Designing a minibinder against a Uma2 family endonuclease

How can a small protein cover exposed nonpolar side chains while satisfying the polar groups around them? This site on a Uma2 family endonuclease from Cyanophyceae mixes leucines, valines and prolines with amides, basic side chains and loop backbone.

Target sequence: MTQARLLTYEEYLQRPYDGRRTEFIDGEIVELNPPRGRHTDIAMYLYRKLEGYFEDQELLLVSRVYAAQVQIPPSGGKIRGRVPDVFVCTTKQWDALQDQTAVFKVGNPPLMTIEVVSPGNAQVDIGAKRAEYADAGVQEYWIVNALEGYISVWTLRGRFYEEFGTFSGDETVYSNVFPNLKLSVAQIFRARG

Starting binder, 63 residues: MKFESKEEFREKIKQLAKEYGGLDESEEETIFYIYYPDSSDEEAYEKVLEKALKLIEQYKENR

A model of the two together, with the target as the first chain:
């Protein structure tokens, strides 16, 4: 492997695809573990509910699962690329990515990202990714934590996220950017895709 | 008619929202994100504003 020096993002993107999902962290390639089935079922459920909402509300938006990277602006000279479990962007943004590796470059983030918490990684989703997605300009961020039994929704205010709400049990999850979207926390955690 | 700049679009959205009590920052940024990319086409101008107004109304109905 060519780890004697750090890669540029362009060099990372030009690598042959080998079937592994990766993120790009500070010049290094980080391989992602395959998701657990429950993790995938929750992500797919959210995808389907968002797609139905966009169709119902006649919004020109799409959601996708595991399908793109979001570039995080450099902090201290380091660039990062994160793979959100679910993201939302405009159809126009997505159409522009059809014939290339799907990367939301700095300055053109998705509208919304959702991370479904995996065992042992909660602190990354709650801390590092929250700060990173705010830096990228992602307007709304969801932390879906089936392990602890809550969903928290964060809204971008200037450069930082403020908590919009935390929902648990039999509560309804509310979105700030999608005021008519109403999802059951219990149904999300019991989702079958 | 079309929007010549991001600033012109933002000012128009703020103006439309005054009749509904204004927009907070997150609401304004969301409307901008969704509708500004479509606003550069003169044929889309009125349609973009109509859709933006519907979303403004939804934000105010949920307060």
């Amino acid at each position: 492997m060519t780890q004697a020096r750090l890669l540029t993002y362009e060099e990372y993107l030009q690598r042959p695809y080998d079937g592994r999902r990766t993120e790009f962290i500070d010049g290094e390639i980080v391989e992602l573990n395959p998701p657990r089935g429950r993790h995938t079922d929750i992500a797919m459920y959210l995808y389907r509910k968002l797609e139905g909402y966009f169709e119902d509300q006649e919004l020109l938006l799409v959601s996708r699962v595991y399908a793109a990277q979001v570039q995080i602006p450099p902090s201290g000279g380091k660039i990062r690329g994160r793979v959100p479990d679910v993201f939302v962007c405009t159809t126009k943004q997505w159409d522009a990515l059809q014939d290339q590796t799907a990367v939301f470059k700095v300055g053109n983030p998705p509208l919304m990202t959702i991370e479904v918490v995996s065992p042992g990684n909660a602190q990354v989703d709650i801390g590092a990714k929250r700060a990173e997605y705010a830096d990228a300009g992602v307007q709304e961020y969801w932390i879906v934590n089936a392990l602890e039994g809550y969903i928290s929704v964060w809204t971008l205010r200037g450069r930082f996220y403020e908590e919009f709400g935390t929902f648990s049990g039999d509560e309804t999850v509310y979105s700030n950017v999608f005021p008519n979207l109403k999802l059951s926390v219990a149904q999300i955690f019991r989702a079958r895709g | 008619m079309k929007f010549e700049s991001k600033e012109e679009f933002r000012e128009k959205i703020k103006q439309l929202a005054k009749e509904y009590g204004g927009l907070d920052e997150s609401e304004e940024e969301t409307i901008f994100y969704i509708y500004y990319p479509d606003s550069s086409d003169e044929e889309a101008y009125e349609k973009v504003l109509e859709k933006a107004l519907k979303l403004i109304e939804q934000y105010k109905e949920n307060r």

Every structure and binding outcome here is a computer prediction, with nothing measured. Each round makes swaps in the parent sequence, the best design so far. Swaps always refer to the binder, and target residues are identified as such.

1. Problem: Loop residue Pro37 hydrogen-bonds through its backbone to target Lys92, while Gln58 in helix 3 bonds to target Gln57 and rests on target Asn180. What do P37Q and Q58N do? Solution: The variant ranks worse. Gln37 keeps the backbone bond and adds packing, but Asn58 only grazes the target, suggesting that the shorter amide cannot reach its partner.

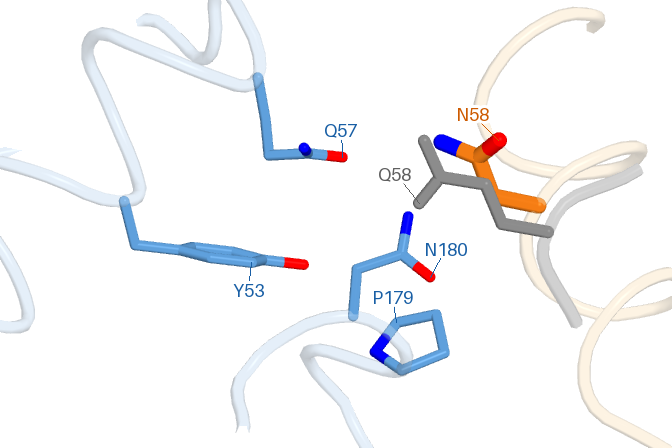
Q58N beside target Gln57, Pro179 and Asn180, with the old side chain gray, the new one orange and target residues blue. Dashes in these pictures mark polar contacts in a single prediction; some don't hold up in repeat predictions, and the text doesn't count them.

2. Problem: Glu29 in helix 2 brushes target Gln139. Tyr59 in helix 3 lies against target Val177 and Pro179, bonding to the valine's backbone. What follows from E29Y and Y59L? Solution: Predicted affinity decreases sharply, and no reliable binding arrangement emerges. Leucine may cover the loop poorly, or the new tyrosine may crowd the interface.

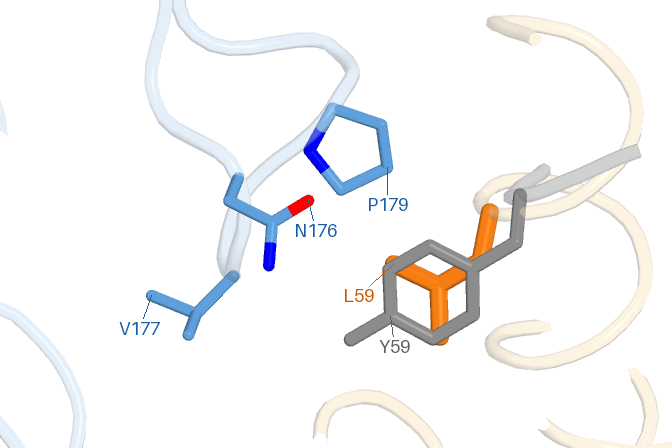
Y59L beside target Asn176, Val177 and Pro179.

3. Problem: In helix 2, Ser26 hydrogen-bonds to target Asn176. Tyr33 nestles among target Thr90, Gln93, Pro110 and Leu111, bonding to the glutamine and nearby backbone. How do S26R and Y33W fare? Solution: They score far below the parent sequence. The binder cannot be placed with confidence, perhaps because one or both larger side chains do not fit.

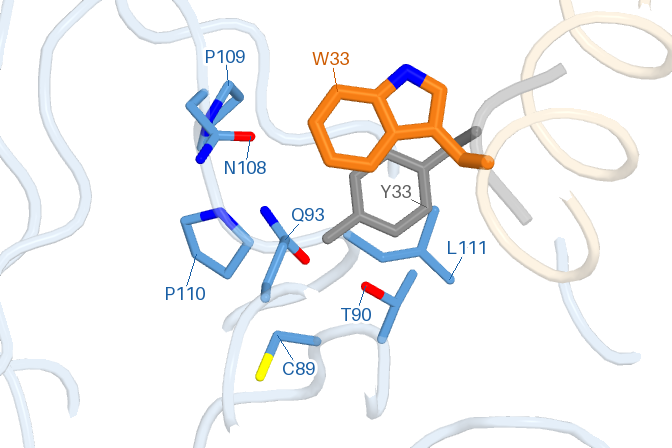
Y33W among target Thr90, Gln93, Pro110 and Leu111.

4. Problem: In helix 2, Glu25 bonds to the backbone of target Gly158 and Thr30 touches target Val177. Pro37 bonds to target Lys92, which Asp38 skims. What about E25D, T30I, P37N and D38A? Solution: Computed binding goes down. Ile30 adds contact with target Gln139, but binder positions 25, 26 and 37 lose their hydrogen bonds, which probably outweighs the extra packing.

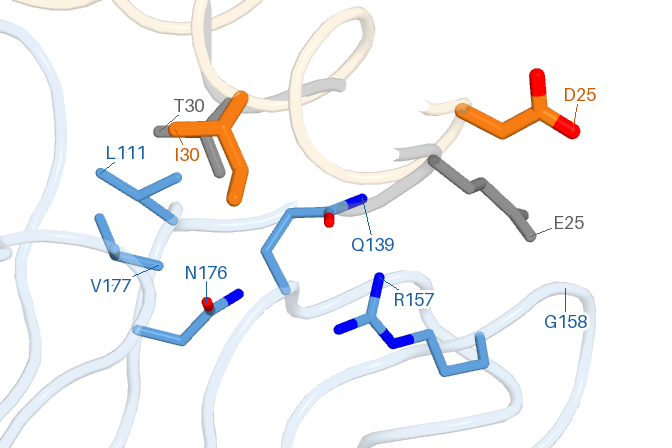
T30I and E25D near target Gln139, Gly158 and Val177.

5. Problem: Glu25 and Ser26 hydrogen-bond to target Gly158 and Asn176, respectively. What happens with E25I and S26L? Solution: The pair is predicted to impair binding severely, leaving the docking uncertain. Neither new side chain can form hydrogen bonds, a likely handicap at this polar edge.

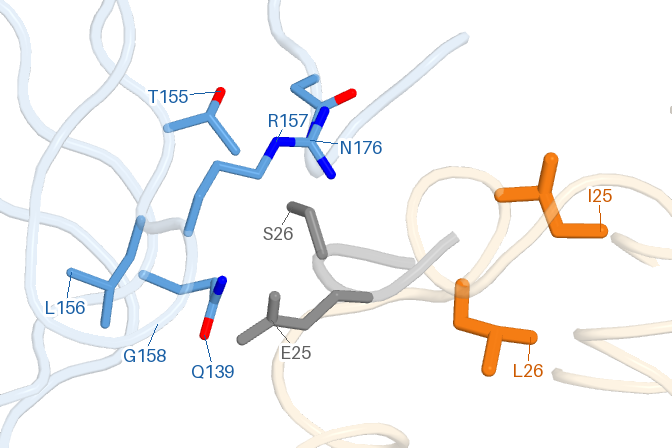
S26L and E25I, overlaid on the parent's pose, near target Arg157, Gly158 and Asn176.

6. Problem: Along helix 2, Glu25 meets target Gly158, Glu29 brushes target Gln139, Tyr33 sits by target Leu111 and Ile34 touches target Leu61. How does E25M, E29Y, Y33W and I34Q together compare? Solution: The variant ranks far worse, with no dependable model of the complex. A lost hydrogen bond, added bulk and an amide facing leucine could each contribute.

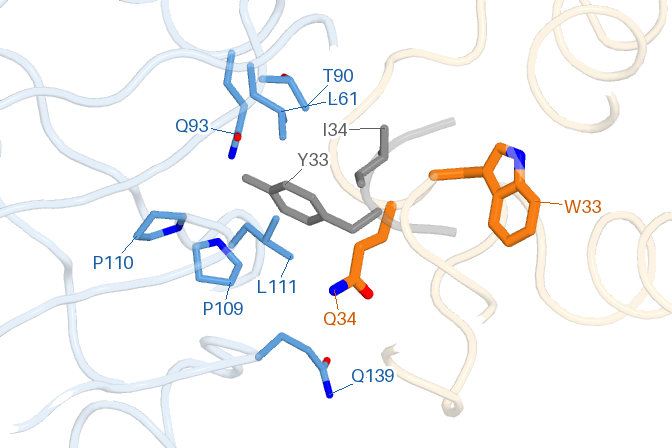
Y33W and I34Q, overlaid on the parent's pose, near target Leu61, Gln93 and Leu111.

7. Problem: Tyr33 and Ile34 cover target Leu111 and Leu61, respectively. What is the effect of Y33K and I34F? Solution: Computed binding goes down steeply, and the binder's placement is unresolved. Lysine may replace the ring's packing poorly, or phenylalanine may be too large for position 34.

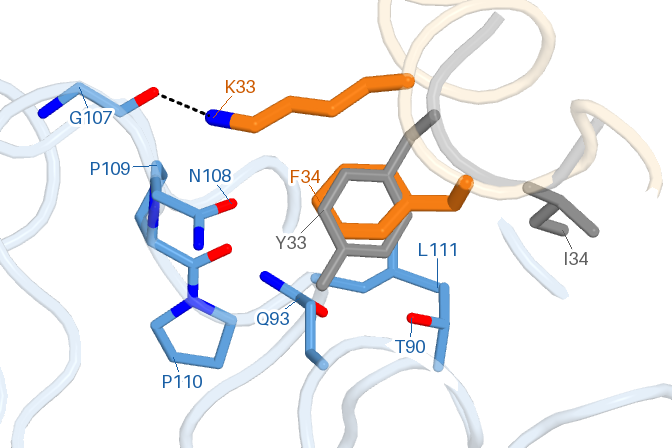
Y33K and I34F near target Thr90, Gln93, Pro110 and Leu111.

8. Problem: Loop residue Asp24 forms a salt bridge with target Arg157, and Ile34 leans on target Leu61. Where do D24L and I34F rank? Solution: Far below the parent sequence, without a trustworthy docked structure. Leucine cannot pair with a charge, although the phenylalanine shared with the previous round is also a suspect.

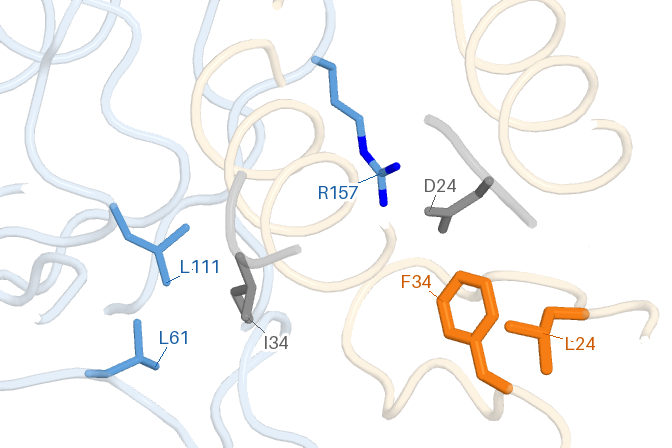
D24L and I34F, overlaid on the parent's pose, with target Leu61, Leu111 and Arg157.

9. Problem: Phe32 in helix 2 makes no lasting target contact, and the Pro37 backbone bonds to target Lys92. What comes of F32L and P37D? Solution: Predicted affinity increases, and both swaps enter the parent sequence. Asp37 lies against the lysine, where opposite charges plausibly help. Leu32 stays off the interface, so any contribution from it is probably indirect.

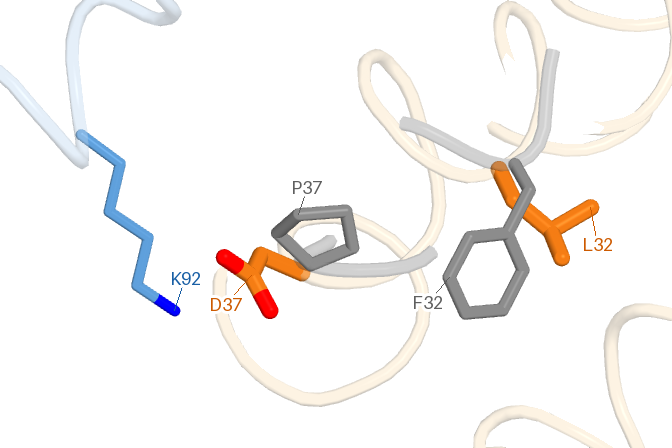
P37D and F32L with target Lys92.

10. Problem: Tyr33, Ile34 and Asp37 touch target Leu111, Leu61 and Lys92, respectively, while Asp38 grazes target Leu60. What do Y33E, I34L, D37R and D38W bring? Solution: A large decrease in predicted affinity. The binder docks differently, with Leu34 on target Ile25 and Glu28 and the other new residues making no stable contact. Losing the ring and placing arginine near lysine may both disfavor the original site.

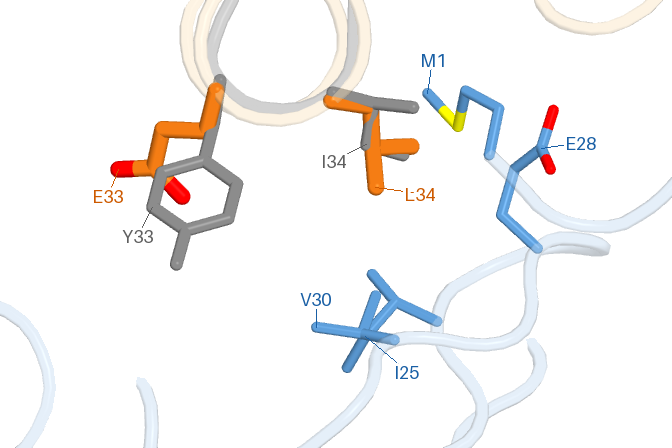
Y33E and I34L, with the parent overlaid on the variant's pose, near target Ile25 and Glu28.

11. Problem: Ser26 bonds to target Asn176, while Tyr59 bonds to the backbone of target Val177 and covers target Pro179. How do S26T and Y59F compare? Solution: They rank worse. Thr26 switches to target Thr155 and Arg157, while Phe59 packs but lacks the hydroxyl for the backbone bond. Thr30 and Leu55 also lose packing, suggesting a looser hold on the loop around target Val177.

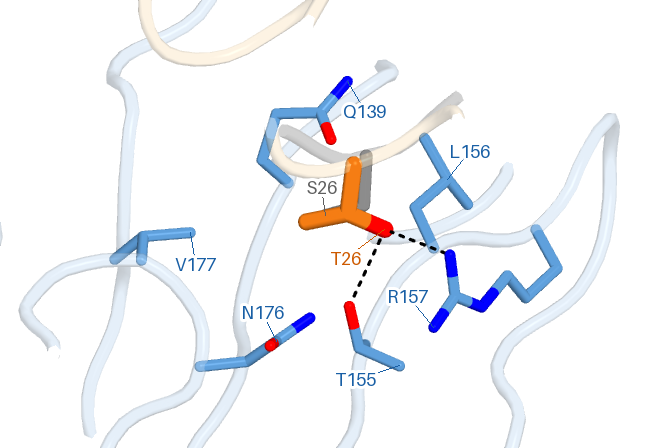
S26T near target Thr155, Arg157 and Asn176.

12. Problem: Ser26 bonds to target Asn176, whereas Glu28 and Leu32 in helix 2 and Glu46 in helix 3 lack consistent target partners. What follows S26T, E28L, L32F and E46D? Solution: Computed binding drops greatly. Thr26 bonds to target Leu156 and Arg157, but Glu25 loses its bond to target Gly158. The other swaps remain off the interface, and the contacts do not explain so large a fall.

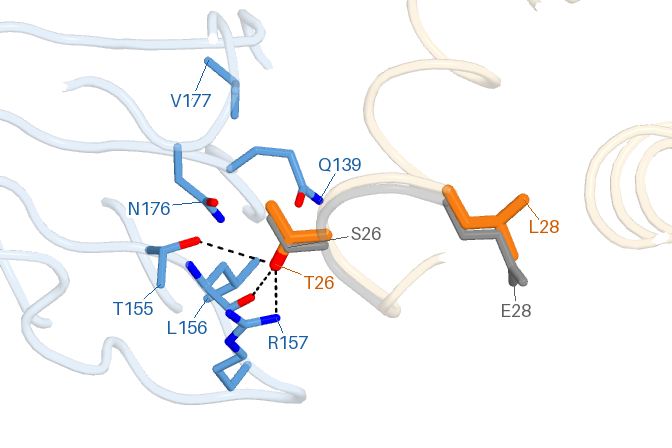
S26T and E28L with target Leu156, Arg157 and Asn176.

13. Problem: Ile34 rests on target Leu61 and Asp37 on target Lys92. What do I34Y and D37W do? Solution: The design ranks far worse and has no convincing docked position. The large rings may crowd the site, and tryptophan removes the negative charge beside the lysine.

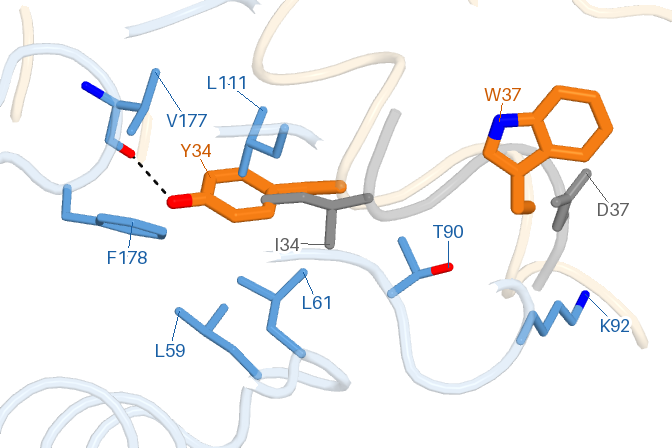
I34Y and D37W near target Leu61, Lys92 and Leu111.

14. Problem: Ser26 bonds to target Asn176, and Leu55 in helix 3 touches target Pro179. Glu27 in helix 2 and Val48 in helix 3 have no regular target contact. What about S26T, E27Q, V48N and L55H? Solution: The set is predicted to improve binding and is carried forward whole. Thr26 bonds to target Thr155, Arg157 and the Leu156 backbone, while Gln27 and Asp24 take over target Asn176. His55 adds a bond to the backbone of target Val177, and Asn48 stays clear. Threonine may work here because its neighbors engage the partner it leaves, though no swap is tested alone.

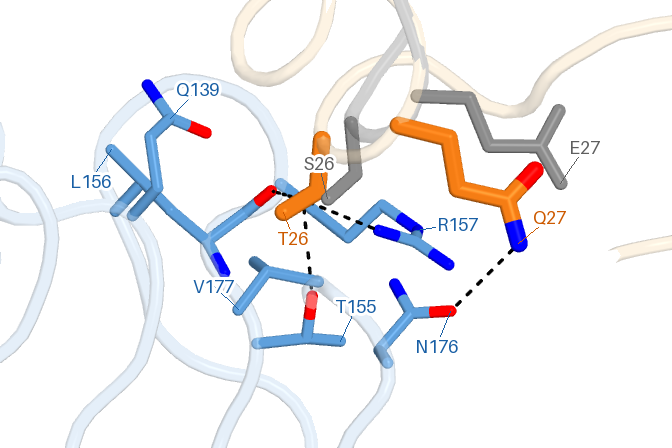
S26T and E27Q near target Thr155, Leu156, Arg157 and Asn176.

15. Problem: Glu29 now rests on target Gln139, and Tyr59 bonds to the backbone of target Asn176 and Val177. How do E29N and Y59F fare? Solution: They score above the parent sequence, and both are kept. Asn29 retains the glutamine contact, Phe59 covers target Val177 and Pro179, and Gln27 gains a bond to the backbone of target Asn176. Unlike in round 11, Gln27 and His55 satisfy this backbone, which may make the tyrosine hydroxyl dispensable.

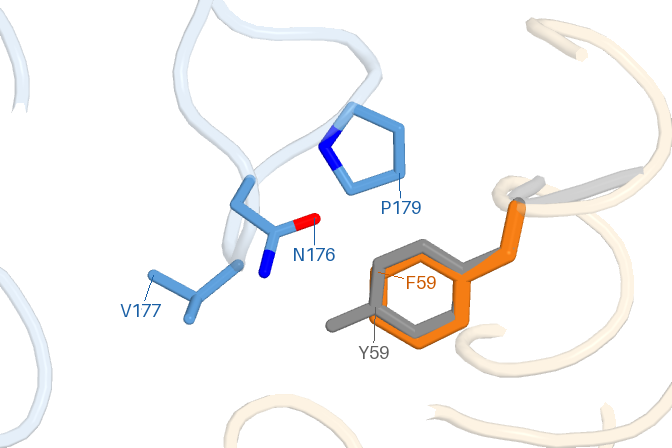
Y59F beside target Asn176, Val177 and Pro179.

16. Problem: Asn29 touches target Gln139, and Tyr33 lies among target Cys89, Thr90, Gln93 and Leu111. What results from N29D and Y33R? Solution: Predicted affinity is about unchanged, so the parent sequence stays. Arg33 bonds to target Gln93 and the target Pro109 backbone while lying against target Leu111. Asp29 makes only glancing contact, and Glu25, Thr26 and Thr30 lose some interactions. Arginine's long stem and polar tip may reproduce much of tyrosine's role.

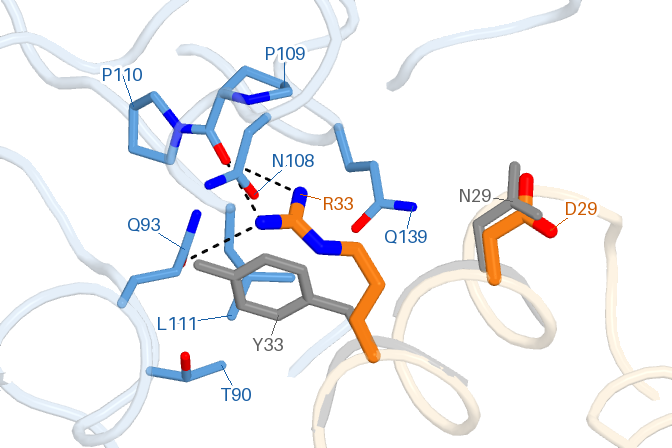
Y33R and N29D near target Gln93, Pro109, Leu111 and Gln139.

17. Problem: In helix 3, His55 bonds to the backbone of target Val177 and touches target Phe178. Asn62 rests on target Pro179 and bonds to target Asn180. What happens with H55V and N62Y? Solution: Computed binding goes down sharply. Val55 only skims target Leu59, while Tyr62 keeps the proline contact but bonds to the backbone of target Ser175 instead. Losing histidine may be especially costly because Phe59 cannot replace its hydrogen bond.

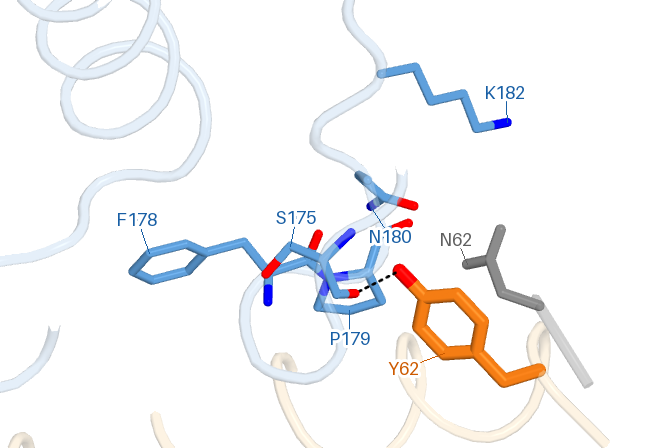
N62Y near target Ser175, Pro179 and Asn180.

The best design comes from round 15 and carries S26T, E27Q, E29N, F32L, P37D, V48N, L55H and Y59F. It ranks far better than the start, and its interface is predicted with confidence.

Final sequence: MKFESKEEFREKIKQLAKEYGGLDETQENTILYIYYDDSSDEEAYEKNLEKALKHIEQFKENR

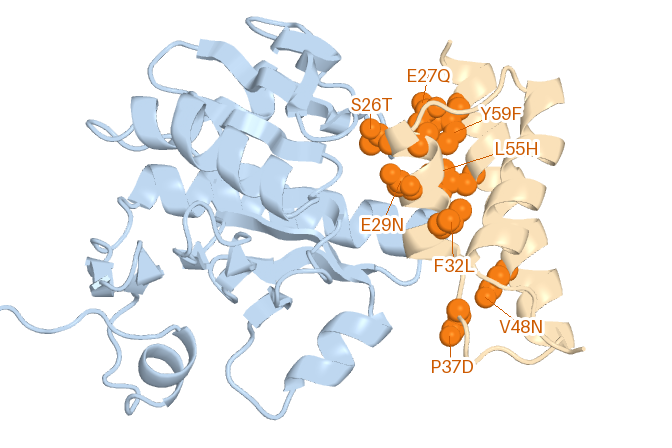
The final complex, with the target pale blue, the binder pale orange and side chains that differ from the start as orange spheres.

What does this target want from a binder? The predictions favor compact packing bordered by polar partners. Acidic Asp24 and Asp37 pair with target Arg157 and Lys92. Glu25, Thr26 and Gln27 supply hydrogen bonds to target residues Thr155 through Gly158 and Asn176. Thr30, Tyr33 and Ile34 cover target Val177, Leu111 and Leu61. Position 33 seems to need both packing and hydrogen bonding, from tyrosine or possibly arginine.

In helix 3, the favored arrangement sets aromatic Phe59 on target Val177 and Pro179, with His55 bonding to that loop's backbone. The amides of Gln58 and Asn62 reach target Gln57 and Asn180.

The predictions disfavor nonpolar replacements at binder positions 24 to 26, tryptophan, lysine or glutamate at 33, aromatic rings at 34, a shorter side chain at 58, and leaving the backbone of target Val177 without a partner. Because every round combines swaps, these preferences are inferences, and a swap's value may depend on its neighbors.